# A minibinder against Ribonuclease VapC, edit by edit

The target was bacterial Ribonuclease VapC.

Target sequence: MLVVDTNIVAYLLIEGDRTRDAQALYALDPEWRSEAFLLIEFSNILATYERSGDLARSQAEALLATAESRLRGLIALPHRVALEHARRFGVSAYDARFLAVAEKLRSPLVTEDARLRAAAPSLTRSLAEALMAP

Starting binder, the first template: HETPRAKLRRILLDEERALSLIEEGFKAAIEIFQEALAEAGGGSQTLIAEIAYLKRKLAETQAKLREVRRQLAQV

Modelled complex:
């Protein structure tokens, strides 16, 4: 079981430089968990790509459906918990939701956000670290 | 309101999508571990064994994907 942020899901589903590593991680452990905010953020990423013309409407719809079906058991944390973690780690309340789920599930957040890893090194790991130490 | 045929098709399409992600993931993992093996000079028995395991998992996944696609053709 792995805890992931929105960008890790985007790497898996939207072809790019980190897609290969995200694909490998998914095959090694396909049980990806996260905070319910992930799909709110991912839907905004898809809307941005559709508006820019980088995705057709049908592609954006299919990617959202795929993310919804692959990310089962998302956790909606109380807003107070997010605020407490944001205060504790000096990060946004949005990012704090991912850290709080990682702490709750006792599984470090897989994230490529170097600021998050610097703020909470014991609750985070890089995509490369997760891939080489599943 | 969903008919049994429509429900079966939806389930099979979801399974096909999941298996396709896993197939691409095993292909990617094999490439990554082959690159690591080459960097190690080709002699790492641990990496050799892991690549062989991943190739078996890829073949298993491809067989499951063929079966799901066969069932989809009949719905």
């Amino acid at each position: 079981m792995l805890v992931v942020d929105t960008n890790i899901v985007a790497y898996l589903l939207i072809e790019g430089d980190r897609t290969r590593d995200a694909q490998a991680l998914y095959a090694l452990d396909p049980e990806w968990r996260s905070e319910a905010f992930l799909l709110i953020e991912f839907s905004n990423i898809l809307a941005t790509y559709e508006r820019s013309g980088d995705l057709a409407r049908s592609q954006a719809e299919a990617l959202l459906a795929t993310a919804e079906s692959r990310l089962r058991g998302l956790i909606a944390l109380p807003h107070r918990v997010a605020l407490e973690h944001a205060r504790r780690f000096g990060v946004s309340a949005y990012d704090a939701r991912f850290l709080a789920v990682a702490e709750k599930l006792r599984s470090p957040l897989v994230t490529e956000d170097a600021r998050l890893r610097a703020a909470a090194p014991s609750l985070t790991r890089s995509l490369a670290e997760a891939l080489m130490a599943p | 309101h969903e008919t049994p045929r429509a429900k079966l098709r939806r389930i099979l399409l979801d399974e096909e999508r999941a298996l396709s992600l896993i197939e691409e993931g095993f292909k990617a993992a094999i490439e990554i571990f082959q690159e690591a093996l080459a960097e190690a000079g080709g002699g790492s028995q641990t990496l050799i064994a892991e690549i062989a395991y991943l190739k078996r998992k890829l073949a298993e996944t491809q067989a499951k994907l063929r079966e799901v696609r066969r069932q989809l053709a009949q719905v």

All structures and binding changes described here were computed, not measured in the lab.

## Trial 1: A29Y and E31W

Predicted affinity for the target fell sharply after A29Y and E31W. Binder A29 had rested against target A24, and binder E31 had formed a salt bridge with target R20. The variant could not be placed reliably on the target. Crowding by tyrosine or loss of the charge pair could have been responsible, but the effects were not separated.

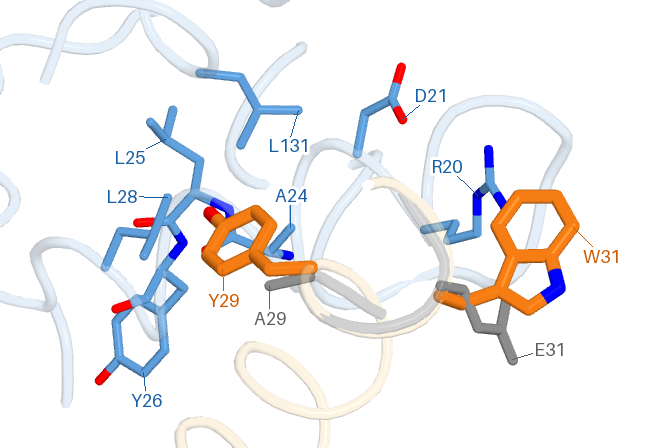
A29Y and E31W overlaid on the template's pose near target R20, A24 and L28, with old side chains gray, new ones orange and target residues blue. In every panel, a dashed line is a polar contact in that particular model; the text counts only contacts that most of the models share.

## Trial 2: L54R

The takeaway for L54R was that modelled binding deteriorated severely. L54, on the binder's second helix, had only grazed target L28, yet with arginine no dependable binding arrangement emerged. A charge may have been poorly tolerated beside that leucine, or may have disturbed the binder's own packing.

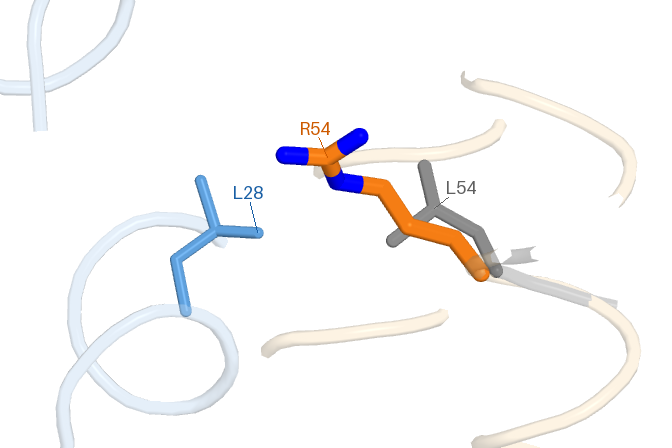
L54R superimposed on the template's pose beside target L28.

## Trial 3: A18V and A28K

A18V with A28K amounted to a large downgrade in predicted binding. Binder A18 had lain against target R70, and binder A28 against target R20 and A24. The variant's placement was uncertain. Both edits added bulk at contact points, and lysine would have brought a positive charge near target R20, so either could have contributed.

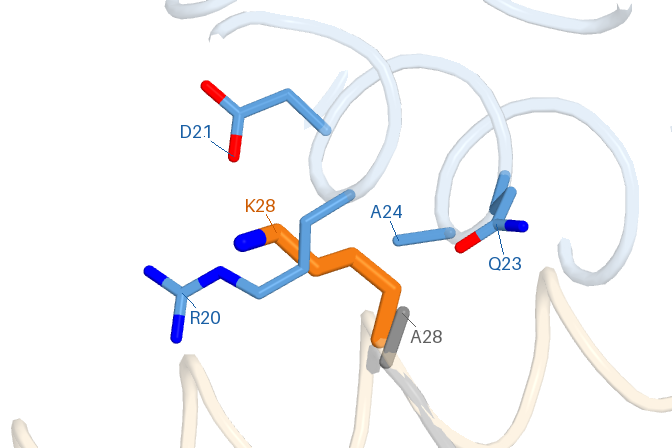
A28K laid over the template's pose, with target R20, D21, Q23 and A24.

## Trial 4: A28V and Q45P

Computed affinity was greatly reduced after A28V and Q45P. Binder A28 had fitted against target R20 and A24, while binder Q45 had made no consistent target contact. No convincing complex formed in the model. Branched valine may have been too wide for the alanine's place, or proline may have distorted the second helix.

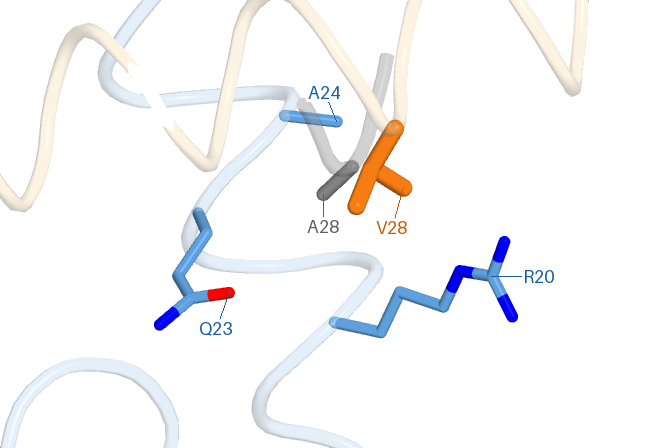
A28V with target R20, Q23 and A24.

## Trial 5: G25I

For G25I, the upshot was far weaker predicted binding. Binder G25 had lightly touched target Q23, A24 and A27, and the isoleucine variant had no well-defined position on the target. Having no side chain, glycine probably let the two helices approach more closely than isoleucine could allow.

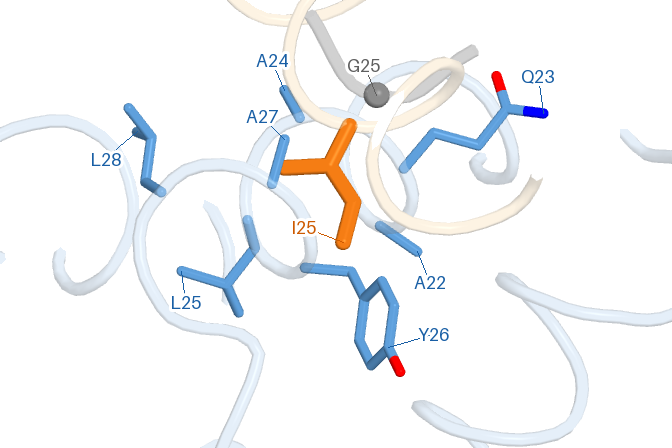
G25I overlaid on the template's pose, facing target Q23, A24 and A27.

## Trial 6: R17Q

R17Q was a large upgrade to modelled binding. Binder R17 had leaned on target T66 and hydrogen-bonded to it, whereas Q17 hydrogen-bonded to both target T66 and R70. A neutral amide can accept a hydrogen bond from arginine without like-charge repulsion, which plausibly suited this spot.

Elsewhere, binder D14 gained a salt bridge with target R72 and lost its hydrogen bond to target S69. Binder I22 gained packing against target A27 and P30, while binder A18 eased away from target R70. This variant became the template.

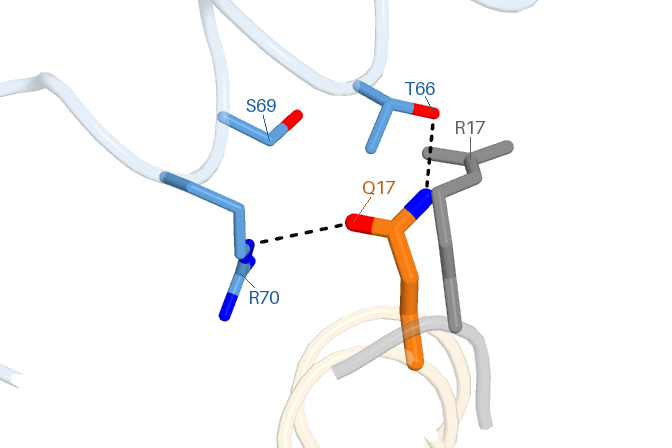
R17Q with target T66, S69 and R70.

## Trial 7: A18V

Expected affinity dropped steeply after A18V alone. Binder A18 had only brushed target Y26 and R70, and valine packed against that arginine. However, three other contacts disappeared: binder D14 with target R72, binder L21 with target R70, and binder I22 with target P30. Valine branches close to the backbone and may have made its contact at its neighbours' expense.

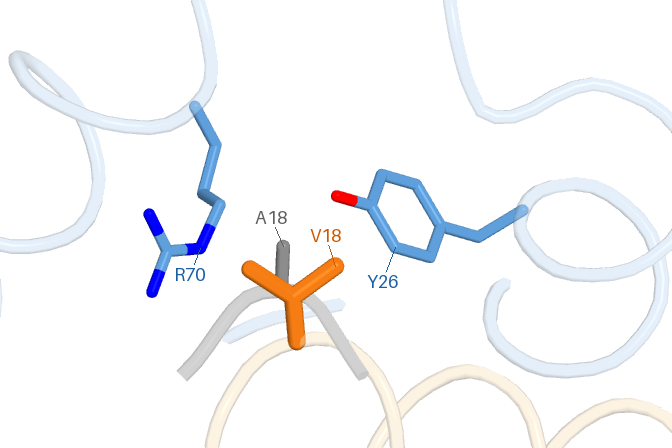
A18V beside target Y26 and R70.

## Trial 8: L21A and G25H

The takeaway for L21A with G25H was a severe loss of predicted binding. Binder L21 had packed against target Y26 and R70, and binder G25 had skimmed target Q23, A24 and A27. The variant could not be positioned with confidence. Removing leucine's nonpolar surface and forcing a ring into glycine's narrow space were both plausible causes.

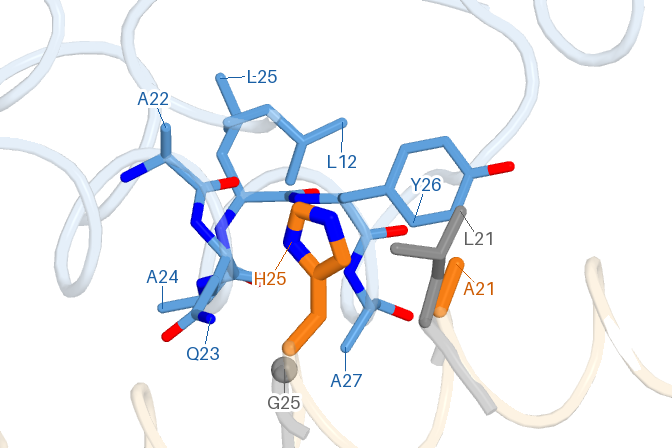
G25H and L21A laid over the template's pose near target Q23, A24, Y26 and A27.

## Trial 9: A18N and E24K

Together, A18N and E24K counted as an upgrade to computed binding. Where binder A18 had made only glancing contact, N18 hydrogen-bonded to target Y26 and R70 and packed against the arginine. Binder position 24 scarcely reached target Q23 as either glutamate or lysine.

The contacts suggested that asparagine's amide suited the tyrosine hydroxyl and arginine side chain, although the charge reversal at position 24 could also have helped. Both edits joined R17Q in the template.

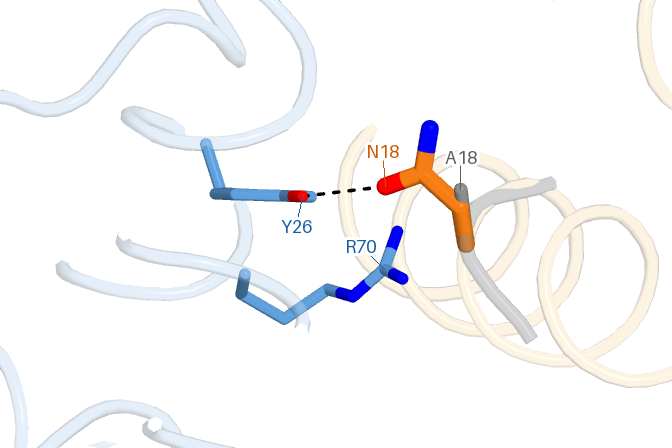
A18N beside target Y26 and R70.

## Trial 10: P4R and E39A

Modelled affinity was much lower after P4R and E39A. Neither binder P4 nor E39 had held a stable contact with the target, yet the variant yielded no reliable complex. The contacts did not explain this result.

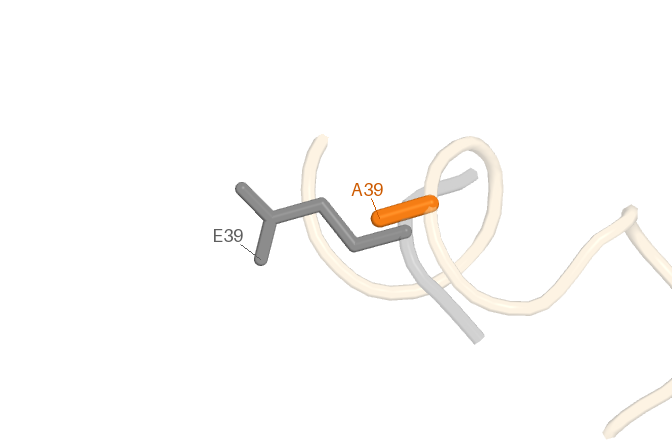
E39A overlaid on the template's pose, with no target residue near enough to draw.

## Trial 11: K24R

For K24R, the upshot was that predicted binding held about steady. Lysine and arginine both just grazed target Q23, consistent with a peripheral position where one long, positive side chain could replace another. The template kept K24.

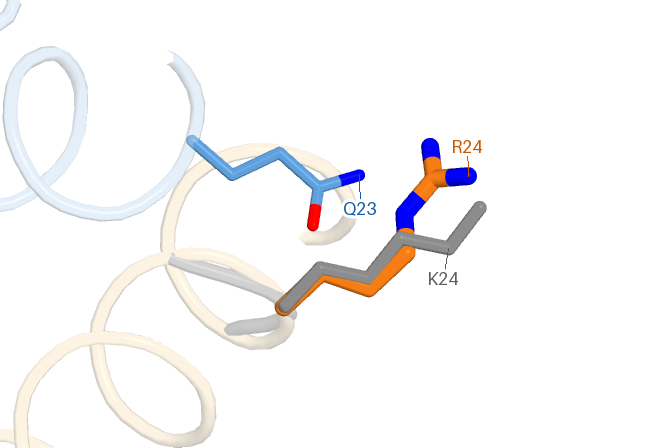
K24R next to target Q23.

## Trial 12: Q17G and A29L

Q17G with A29L was a major downgrade to expected binding. Binder Q17 had hydrogen-bonded to target T66 and R70 and rested on the threonine, but glycine kept only a faint contact with target R70. Binder L29 reached target L28 as well as A24, which alanine had already touched. The binder shifted, and its I32 lost contact with target D21. Lost hydrogen bonds, a more flexible helix or wedging by leucine could each have played a part.

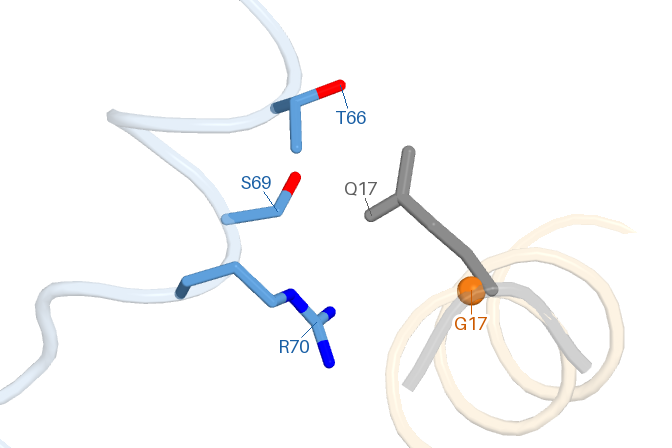
Q17G with target T66, S69 and R70.

## Trial 13: L21V

Predicted affinity declined sharply after L21V. Binder L21 had spanned target Y26 and R70, whereas valine reached only the tyrosine. Binder D14 also lost its salt bridge to target R72, and binder Q17 and I22 lost their packing against target T66 and P30, respectively. Nonpolar character alone seemed insufficient, with leucine's extra length probably helping to seat this whole stretch.

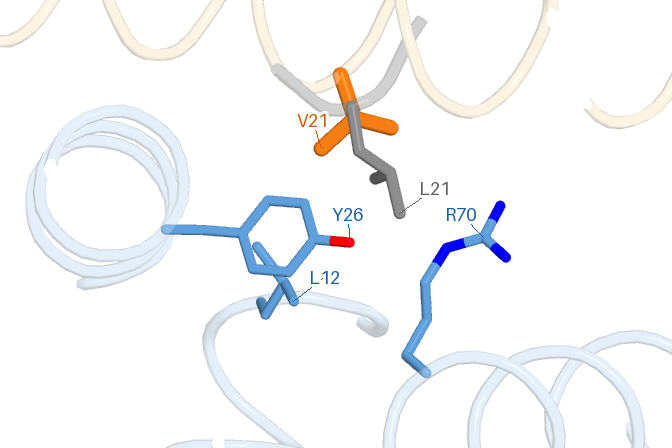
L21V among target L12, Y26 and R70.

## Trial 14: N18M and I32D

The takeaway for N18M with I32D was that computed binding deteriorated greatly. Binder N18 had hydrogen-bonded to target Y26 and R70, and binder I32 had lain against target R20 and D21. No trustworthy placement remained. Methionine lacks the amide for those bonds, and aspartate would have put a negative charge beside target D21, so either edit may have done harm.

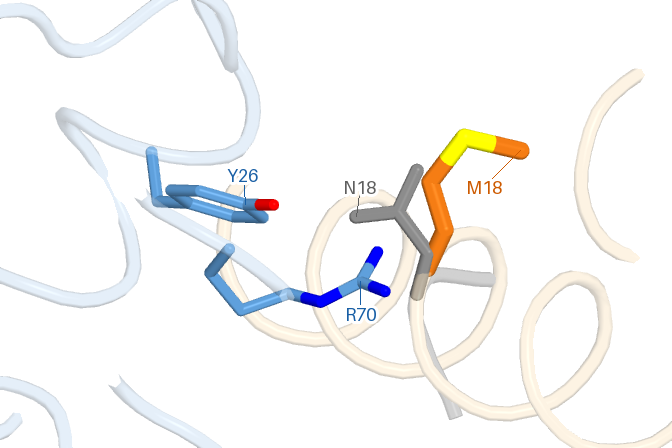
N18M superimposed on the template's pose near target Y26 and R70.

## Trial 15: D14W

D14W proved a large downgrade to predicted binding. Binder D14 had formed salt bridges with target R70 and R72, while tryptophan merely brushed target S69. Binder Q17 also lost its hydrogen bonds to target T66 and R70 and its packing on the threonine. The small acid appeared to anchor the surrounding polar network in a way that a bulky, uncharged ring could not.

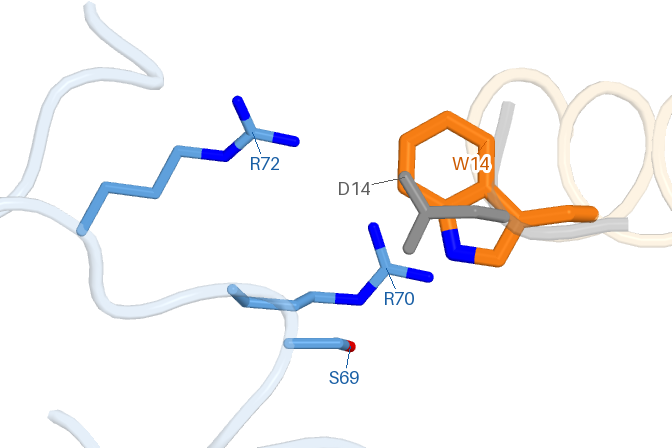
D14W with target S69, R70 and R72.

## Trial 16: D14R and E35W

Expected affinity was heavily reduced after D14R and E35W. Binder D14 had paired with target R70 and R72, and binder E35 with target R20. The variant's binding position was left unresolved. The edits removed acids from both ends of the interface, and the new arginine probably added repulsion, but their separate costs were unknown.

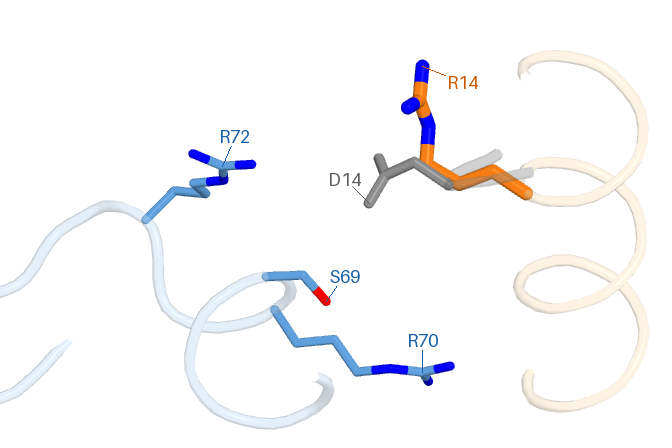
D14R with target S69, R70 and R72.

## Trial 17: E50Y

For E50Y, the upshot was improved modelled binding. E50, on the binder's second helix, had made no lasting target contact, whereas tyrosine lightly touched target L28. An aromatic ring may have suited that nonpolar neighbour better than a carboxylate, though so slight a contact explained the gain only in part. The edit was carried into the template.

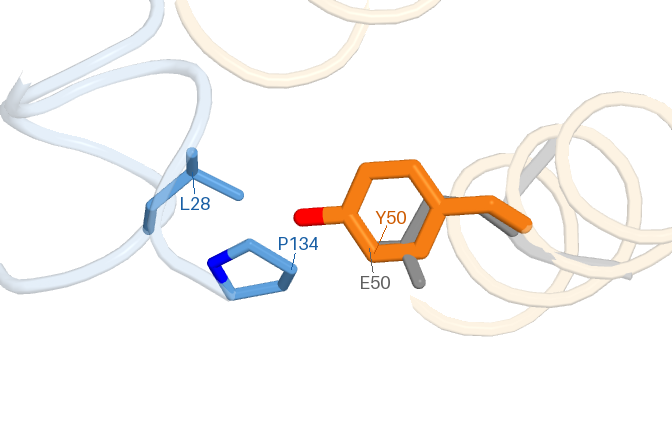
E50Y near target L28 and P134.

## The resulting design

The best design overall carried R17Q, A18N, E24K and E50Y. Its predicted binding was far better than that of the starting binder, and its interface was modelled with confidence.

Final binder sequence: HETPRAKLRRILLDEEQNLSLIEKGFKAAIEIFQEALAEAGGGSQTLIAYIAYLKRKLAETQAKLREVRRQLAQV

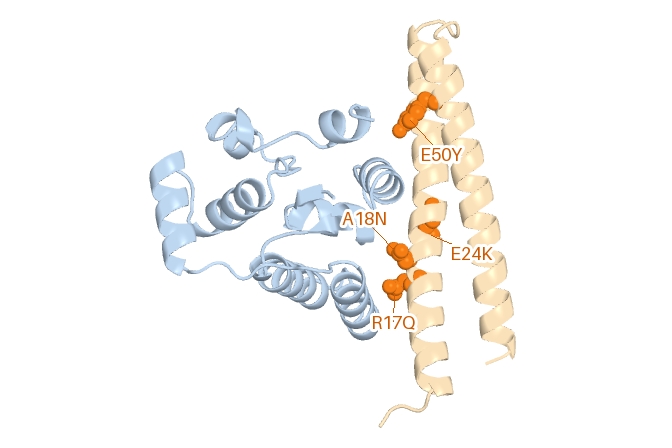
The final complex, with the target pale blue, the binder pale orange and side chains that differ from the start as orange spheres.

## What this target wants from a binder

The predictions favored an interface carried by the binder's first helix, with acids facing target arginines at both ends: binder D14 at target R70, and binder E31 and E35 at target R20. Only the acid at position 14 was tested alone. Neutral amides were favored at binder positions 17 and 18, hydrogen-bonding to target T66, Y26 and R70, although N18 arrived alongside another edit.

In the middle, the favored designs kept binder L21 reaching across target Y26 and R70, with binder I22 and F26 covering the patch around target A27. Binder G25, A28 and A29 stayed small against the target helix near A24, with the clearest evidence for glycine. Further along, nonpolar binder I32 met target R20 and D21, and binder F33 met target M132. At the edges, binder position 24 accepted lysine or arginine, and uncharged binder Y50 and L54 were preferred near target L28.

In the binder, the predictions argued against tryptophan at 14, arginine at 17 or 54, valine at 18 or 21, and bulk at 25. Paired edits also suggested caution about enlarging 28 or 29, placing an acid at 32, or removing the acids at 31 and 35.